Minibinder variants against a 3-oxoacyl-[acyl-carrier protein] reductase

The target was 3-oxoacyl-[acyl-carrier protein] reductase from Kibdelosporangium.

Target sequence: MTTLGTMRDKVVVVTGGSRGIGRAVVLAAAAAGAQVAFCARKLGPATDEVITQVESLAGKDRGLAVAADVASESDVEDLFDAVVDRFDRVDVVVNNAGINRDALLVHTTTEAFDDVIATNLTGAFLICRRAVREFLVQGSGGRIVSISSLSQHGATSQAAYAASKGGLLGLTRTIAKEYGHKSIIANLVTVGYVETDLTQHFDEGLRRLLLEATPLRRNAKPEEIAAAVLFLASTRAGYINGEAVSATGGLAEVAM

Starting minibinder sequence: GFYVKVTADKDKDGNQIINIKFNKNDKESVDMALSIAGFLSQTFYVKRWTEEIDGKFETFILHL

A model of the two together, with the target as the first chain:
Amino acid sequence: MTTLGTMRDKVVVVTGGSRGIGRAVVLAAAAAGAQVAFCARKLGPATDEVITQVESLAGKDRGLAVAADVASESDVEDLFDAVVDRFDRVDVVVNNAGINRDALLVHTTTEAFDDVIATNLTGAFLICRRAVREFLVQGSGGRIVSISSLSQHGATSQAAYAASKGGLLGLTRTIAKEYGHKSIIANLVTVGYVETDLTQHFDEGLRRLLLEATPLRRNAKPEEIAAAVLFLASTRAGYINGEAVSATGGLAEVAM
Amino acid sequence: GFYVKVTADKDKDGNQIINIKFNKNDKESVDMALSIAGFLSQTFYVKRWTEEIDGKFETFILHL
Repeated sequence: MTTLGTMRDKVVVVTGGSRGIGRAVVLAAAAAGAQVAFCARKLGPATDEVITQVESLAGKDRGLAVAADVASESDVEDLFDAVVDRFDRVDVVVNNAGINRDALLVHTTTEAFDDVIATNLTGAFLICRRAVREFLVQGSGGRIVSISSLSQHGATSQAAYAASKGGLLGLTRTIAKEYGHKSIIANLVTVGYVETDLTQHFDEGLRRLLLEATPLRRNAKPEEIAAAVLFLASTRAGYINGEAVSATGGLAEVAM
Repeated sequence: GFYVKVTADKDKDGNQIINIKFNKNDKESVDMALSIAGFLSQTFYVKRWTEEIDGKFETFILHL
């Protein structure tokens, strides 16, 4: 048995944990022995199902779902208060919550741009700031992993999304420089092609074309991204700080 | 209602294209089509983008 990626005795908070990569991170953390909290804009059947699966993997009472808008400072405070009330501490925070409001640049409204920035960048900042305060009070360090996208380098119709994801690197490196001496570690995972709700609209010909474009000749599963996130959150990654790590199957090296 | 379909195809000269067909009168369909175009532009170099409109449907044609 390997101890790589073990989250035993750790409390992991994931924003946007009800589906996709966020859900995969929640489940992987639970399977690795963590107590896991996650937020979603609203609670319901999707979050209930995630909690059921967390309890199946990690035991009763080891999962917590909280309704929260990460762009709301009061919701972020309430989220962390709930996590500390339930699990007594926070050790790892994963910034995964995000939205897009895609439009060609000339059609992107200021409101749409601001909405995307508020959730994807301001929200990540609010989460990071609150997490770092908690880590400093605890006095034992902590880990932050933010999920970004190849869109951080630019993508058609994604001016707001790309800007929001591009900003995460600066935030990550600032935290790493300011708080590394307190054993607070912040890194970023850049994600490429992952099987998601978008890919359900693709025909077999397009799926083949995407396979041919990716050096690994396949899409990532959300669980593979979750594995990278958990590695960066683990003690095994203790010297990786302030970095952007690509999880793209080699696509980042050829798509740019 | 919601409608999005994405297909890989060839133009008359045999060049690779990707068609993103969607209901242009449905906001969720438009949003999904634009998200898909953004996603595909990360993966492929798109030489040019053209559009076709047929009733309530619009097709973004990405020429690779």

All structures and outcomes here were computed by a structure prediction model rather than measured, so real binding may differ.

Round 1 made two changes to the binder, M32E and F44D. M32, in the helix, lay against the target's L198 and H201, while F44, in the following loop, covered the target's L209, L210 and A213. The modelled interface deteriorated, and the starting design remained the current lead. The variant could not be placed reliably. Putting carboxylates against mostly nonpolar surfaces probably cost both packing and hydration, though the blame cannot be divided between the changes.

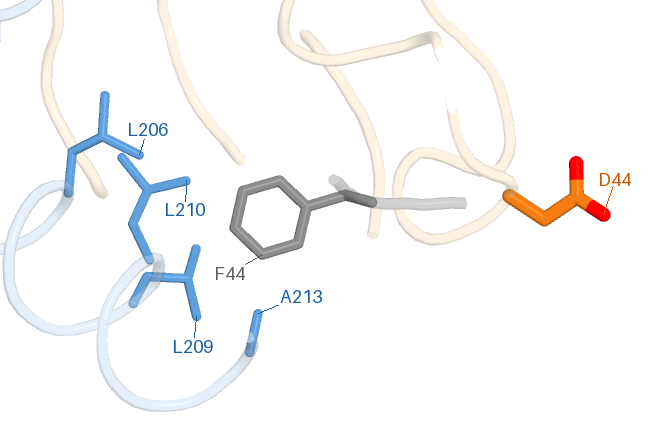
F44D overlaid on the earlier design's pose, with the old side chain gray, the new one orange and target residues L206, L209, L210 and A213 blue. Here and below, any dashes link polar atoms that lie close in one sampled model; the text counts only contacts that most of the models share.

Round 2 tried D26N at a binder loop position with no consistent target contact. The modelled interface was essentially unchanged, and the change was not kept. Asparagine found no partner either, which suggests that the charge here mattered little to the target.

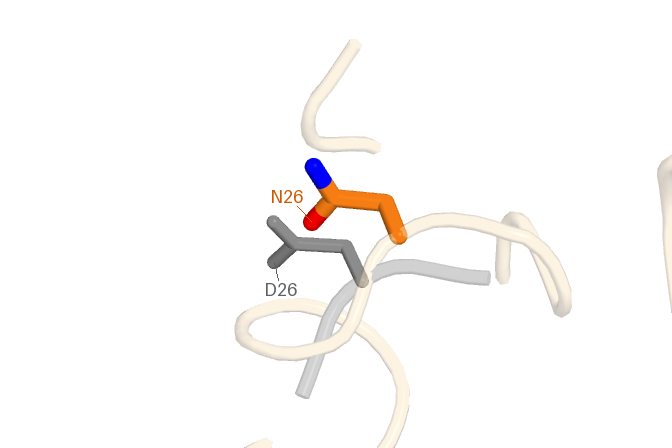
D26N, with no target residue near enough to be drawn.

In round 3, the change was V6Q, in the binder's first strand. V6 formed backbone-to-backbone hydrogen bonds with the target's H201 and D203 and rested against its H201, F202 and L206. The modelled interface came out about level, so valine stayed. The variant's placement was uncertain, leaving no contacts to explain the tie.

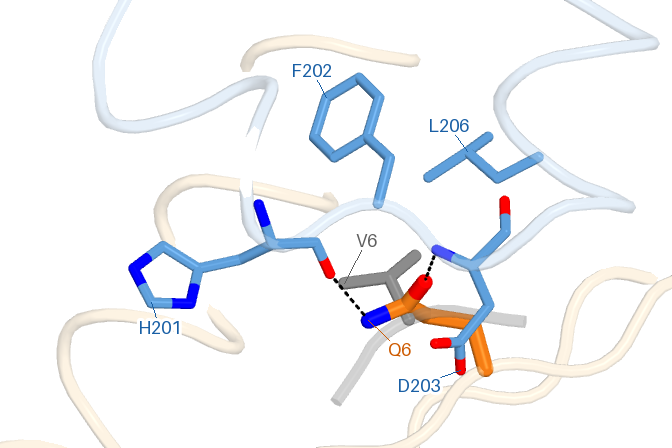
V6Q beside target residues H201, F202, D203 and L206.

Round 4 combined T7Y and S35A. The binder's T7, in the first strand, touched the target's D203, and S35, in the helix, hydrogen bonded to the target's D102. The modelled interface neither improved nor deteriorated, and both changes were dropped. Y7 still touched D203, A35 only grazed the target's D102 and L198, and the binder's A8 lost contact with the target's G205. The serine's hydrogen bond seemed dispensable, unless the tyrosine offset its loss.

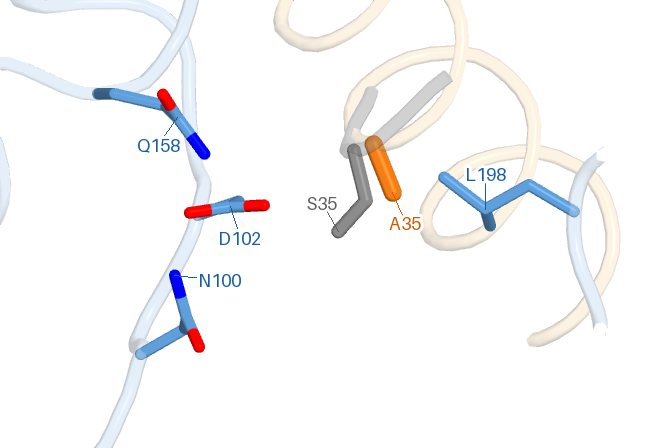
S35A among target residues N100, D102, Q158 and L198.

Round 5 introduced I18F in the binder's second strand, where isoleucine met the target's L206 and L209. This time the modelled interface deteriorated, and I18 was retained. No dependable binding arrangement emerged. Both residues are hydrophobic, so the size and flat shape of the ring were the likelier problem.

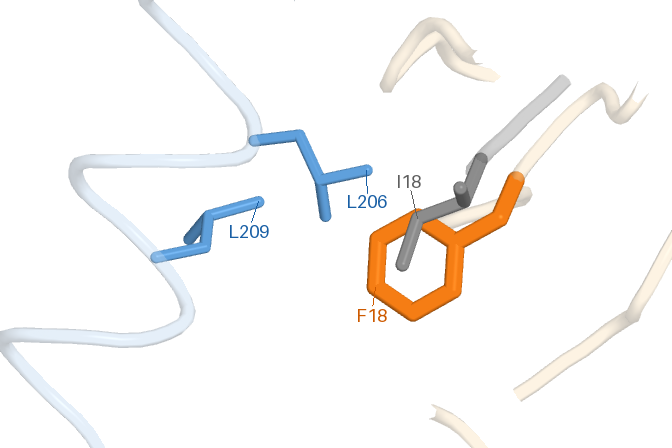
I18F next to target residues L206 and L209.

Round 6 paired T7Y with Q42R. The binder's T7 lay on the target's D203, while Q42, in the helix, touched the target's L150 and hydrogen bonded to both the backbone and side chain of its S151. There was no appreciable difference in the modelled interface, and the current lead stood. The model could not position this variant with confidence, so whether arginine replaced those interactions was unclear.

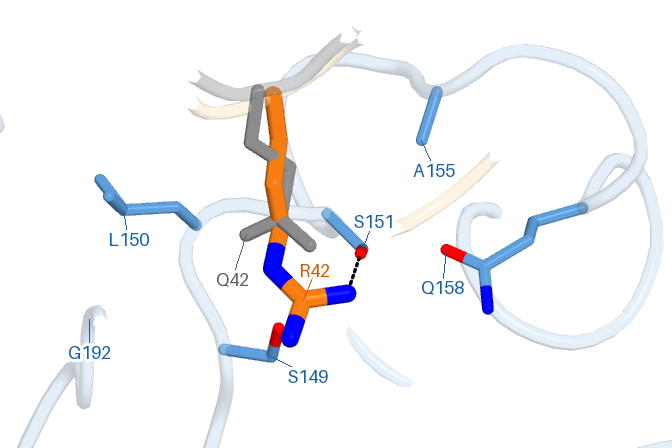
Q42R with target residues S149, L150, S151, A155, Q158 and G192.

Round 7 tested T43I at the end of the binder's helix, where threonine sat against the target's L210 and L251. The modelled interface improved, and this variant became the current lead. I43 touched the same leucines. Isoleucine keeps threonine's beta branching but replaces the hydroxyl with hydrocarbon, which probably suited side chains that offer no hydrogen bonding partner.

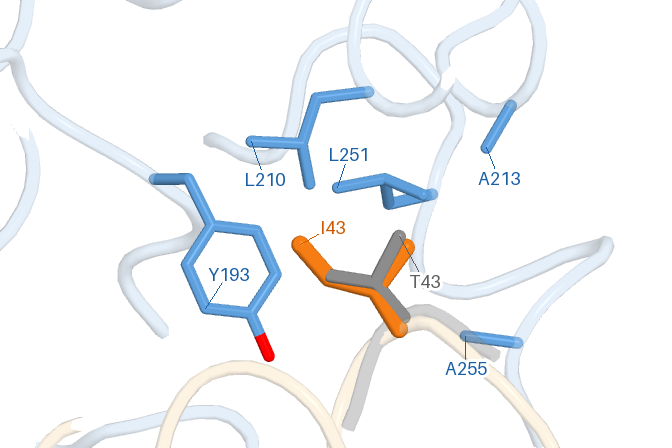
T43I among target residues Y193, L210, A213, L251 and A255.

Round 8 made the change V6A. The binder's valine had contacted the target's H201, F202 and L206, with its backbone bonded to H201 and D203. The modelled interface improved greatly, and A6 joined I43 in the current lead. Alanine preserved the backbone hydrogen bonds but packed only against F202. A plausible reading is that valine crowded a spot where the two backbones came close, and a lone methyl group let them settle together.

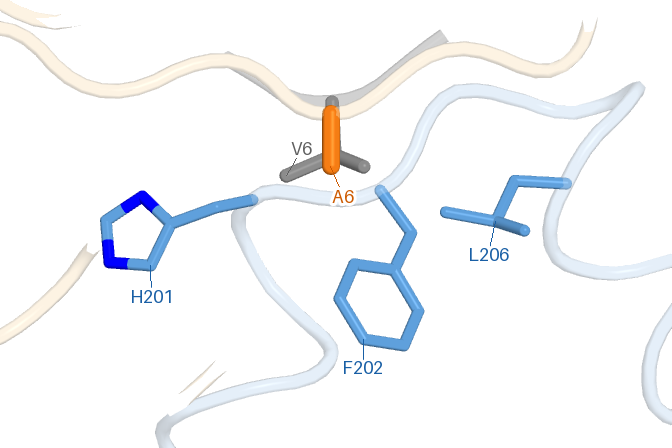
V6A beside target residues H201, F202 and L206.

Round 9 tried A6L, replacing the binder alanine that touched the target's F202 and paired with the backbone of its H201 and D203. A large deterioration of the modelled interface followed, so alanine stayed. The variant had no trustworthy placement, but the result fitted the idea that space here was tight, even for a hydrophobic side chain.

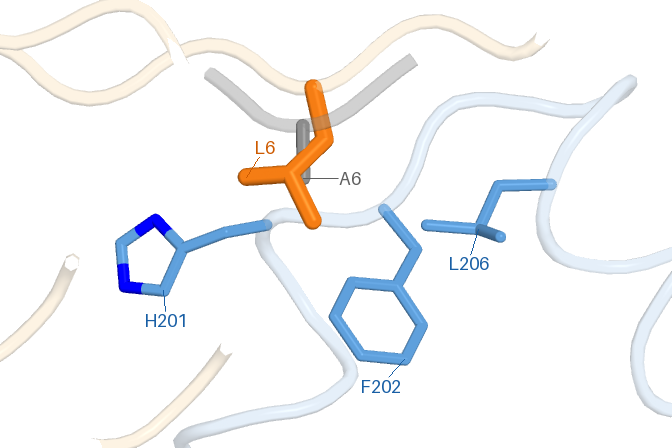
A6L beside target residues H201, F202 and L206.

Round 10 changed neighbours in the binder's helix, with G38T and F39S. G38 only brushed the target loop from A155 to Q158, whereas F39 lay against the target's Y193, L198, F202 and L210. The modelled interface deteriorated, and neither change was carried forward. T38 touched and hydrogen bonded to the target's D102 and made a backbone hydrogen bond with its Q158, while S39 touched only the target's V194.

Elsewhere in that variant, the binder's S35 gained contact with target L198, and the binder's V46 gained packing and a backbone hydrogen bond with target T156. The binder's L34 and S35 lost their hydrogen bonds to target S157 and D102, and its L40 left target L206. Losing the aromatic ring probably outweighed the new polar contacts, although neither change was tested alone.

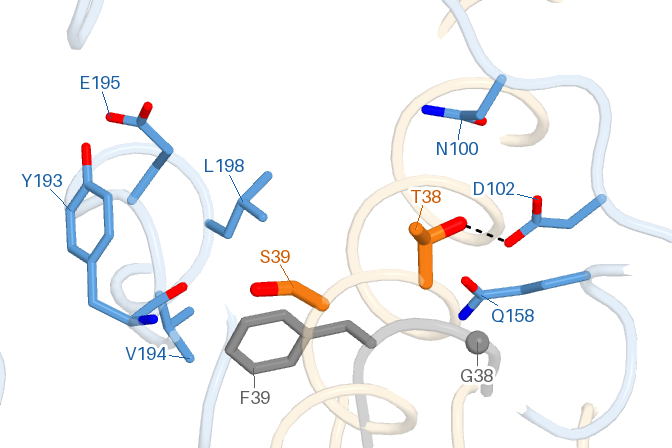
G38T and F39S with target residues N100, D102, Q158, Y193, V194, E195 and L198.

In round 11, F2Q altered a residue near the binder's N terminus that leaned on the target's H201. The modelled interface deteriorated, leaving F2 in place. Glutamine made no lasting contact, although the binder's V4 gained a backbone hydrogen bond to H201. The phenyl ring's packing against the histidine was apparently worth more than that bond.

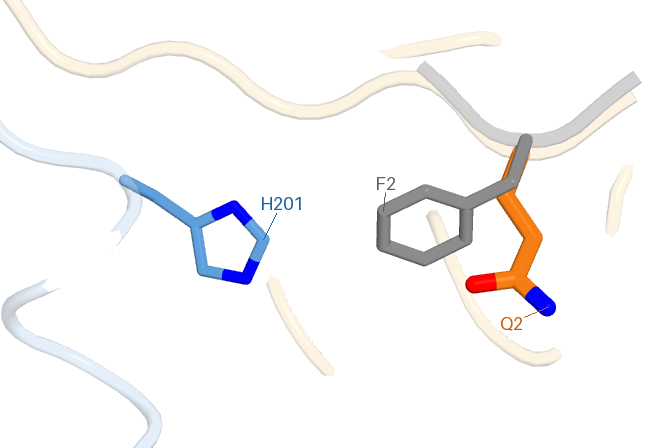
F2Q near target residue H201.

Round 12 tested A6F, at the binder alanine that sat against the target's F202 and bonded to the backbone on either side of it. The modelled interface deteriorated sharply, and the change was discarded. The prediction left the binder's position unresolved. As with leucine, the added bulk may have kept the backbones from pairing.

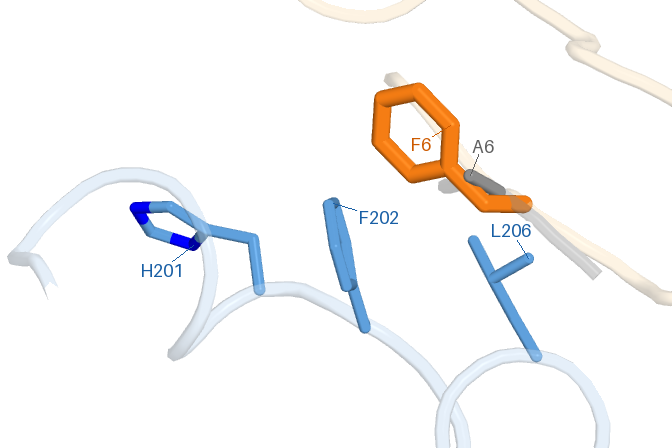
A6F beside target residues H201, F202 and L206.

Round 13 brought A6K together with I36V. The binder's A6 had its backbone bonds and its contact with target F202, and I36, in the helix, nestled against target L198, H201 and F202. The result was a severe deterioration of the modelled interface, and the current lead held. No reliable contacts could be read. A long, charged lysine in a cramped site seems explanation enough, but shortening I36 may also have contributed.

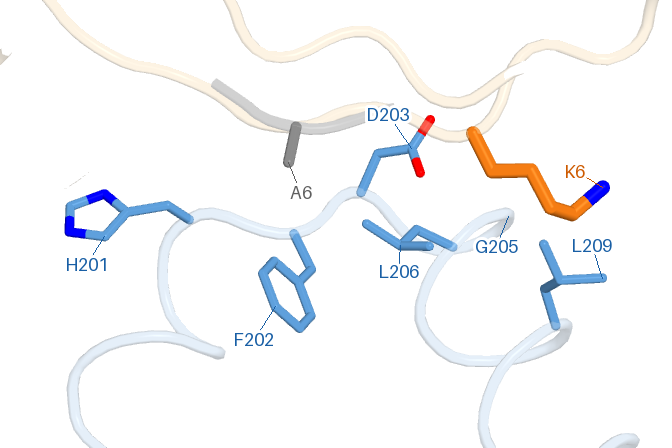
A6K overlaid on the earlier design's pose, with target residues H201, F202, D203, G205, L206 and L209.

Round 14 made the change V4F in the binder's first strand, where valine touched the target's H201. The modelled interface deteriorated greatly, so V4 was kept. F4 still reached H201, but the binder's I36 no longer did. The larger ring may have disturbed the way strand and helix fitted around that histidine.

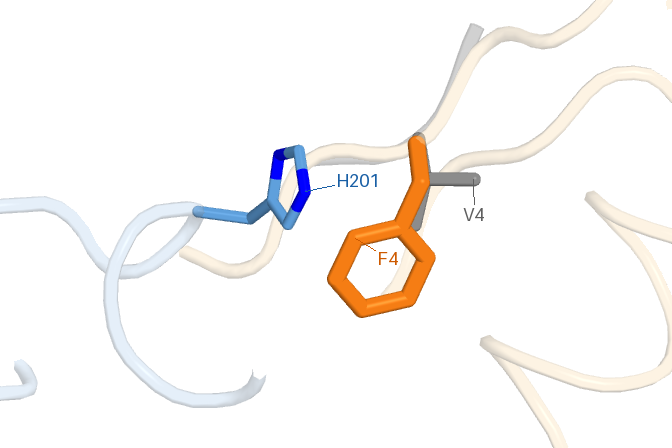
V4F near target residue H201.

Round 15 combined G38H and W49L. The binder's G38 skimmed the target loop from A155 to Q158, and W49, in the third strand, lay on the target's L104 and T156. The modelled interface improved, and both changes entered the current lead. H38 packed against the target's N100, D102, Q158 and Y161, hydrogen bonded to D102 and Q158, and made a backbone hydrogen bond with Q158. L49 had only a glancing contact with L104.

Around them, the binder's S35 gained contact with target L198, and the binder's V46 gained packing and a backbone hydrogen bond with target T156. The binder's L34 lost its contact with target D102 and its backbone bond to target S157, and S35 lost its bond to D102. Histidine filling a polar recess that glycine had left empty is an appealing explanation, but its effect was never separated from that of W49L.

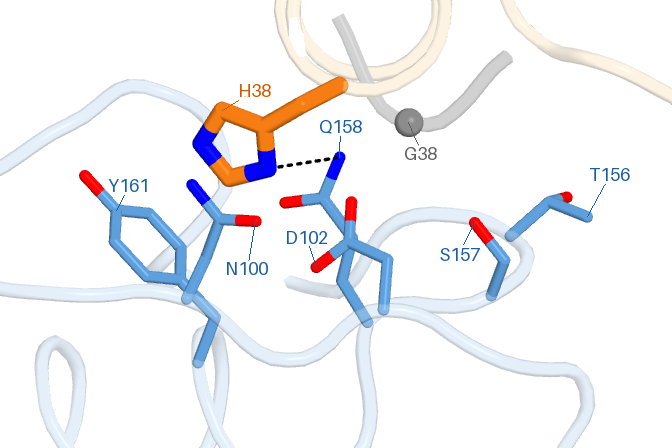
G38H among target residues N100, D102, T156, S157, Q158 and Y161.

Round 16 tried S41V with F44L. The binder's S41, in the helix, lightly touched the target loop from A155 to Q158, and F44 covered the target's L209, L210 and A213. The modelled interface deteriorated heavily, and neither change was adopted. The model found no convincing placement. Valine may have crowded the loop, leucine may have covered the nonpolar patch less well than a ring, or both.

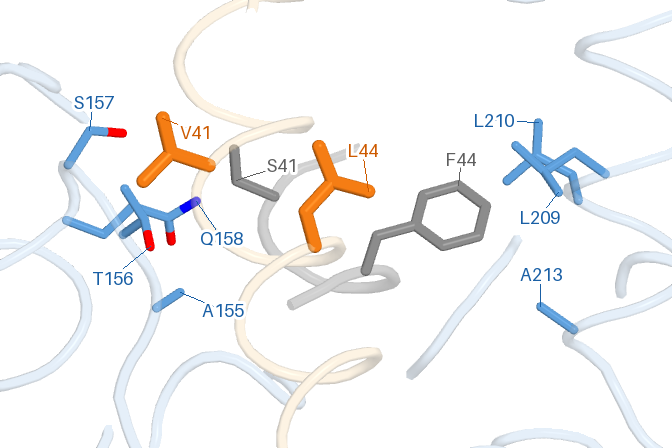
S41V and F44L overlaid on the earlier design's pose, with target residues A155 to Q158, L209, L210 and A213.

Round 17 paired F2E with Q16P. The binder's F2 rested on target H201, and Q16, in the second strand, on target L209. With these changes the modelled interface deteriorated, and the current lead was retained. Neither new residue held a consistent target contact. The loss of F2 echoed round 11, and proline, which lacks a backbone NH, may also have unsettled the strand.

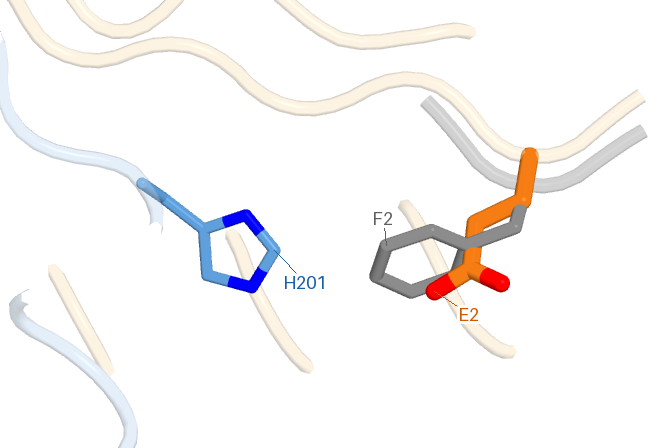
F2E near target residue H201.

The best design overall was the one from round 15, carrying V6A, G38H, T43I and W49L. Its modelled interface was greatly improved over the start and was predicted with confidence.

Final sequence: GFYVKATADKDKDGNQIINIKFNKNDKESVDMALSIAHFLSQIFYVKRLTEEIDGKFETFILHL

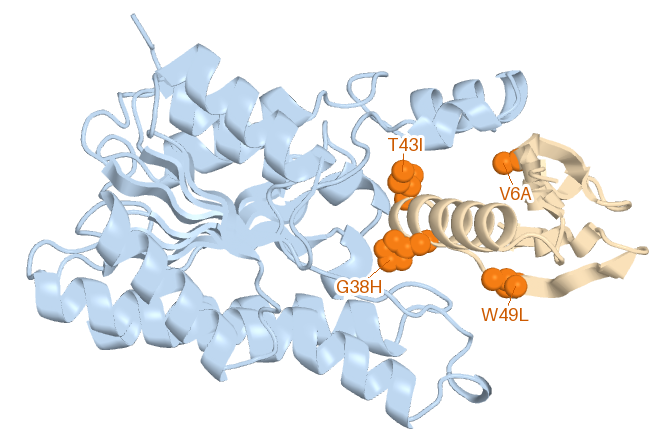
The whole final complex, with the target pale blue, the binder pale orange and the side chains that differ from the start as orange spheres.

Against this target, the predictions favored a binder strand lying close along the target's H201 to D203, held by backbone hydrogen bonds from binder positions 6 and 8. The clearest preference was for a small side chain at position 6, where alanine far outdid valine, leucine and phenylalanine. Around the target's H201, they favored an aromatic ring at binder position 2 and a compact valine at 4, with M32 and I36 completing the packing.

The target's largely nonpolar surface of Y193, L198, F202, L206, L209, L210 and L251 was best matched by the binder's hydrophobic I18, F39, L40, I43 and F44. Single changes supported isoleucine at 18 and 43, while the case for rings at 39 and 44 rested on paired changes. On the polar side, the favored design set H38 against target D102 and Q158, Q42 against target S149 and the V46 backbone against target T156, with the histidine tested only alongside L49. The predictions argued against extra bulk at binder positions 4, 6 and 18, and against polar or charged replacements for the hydrophobic residues that covered the target.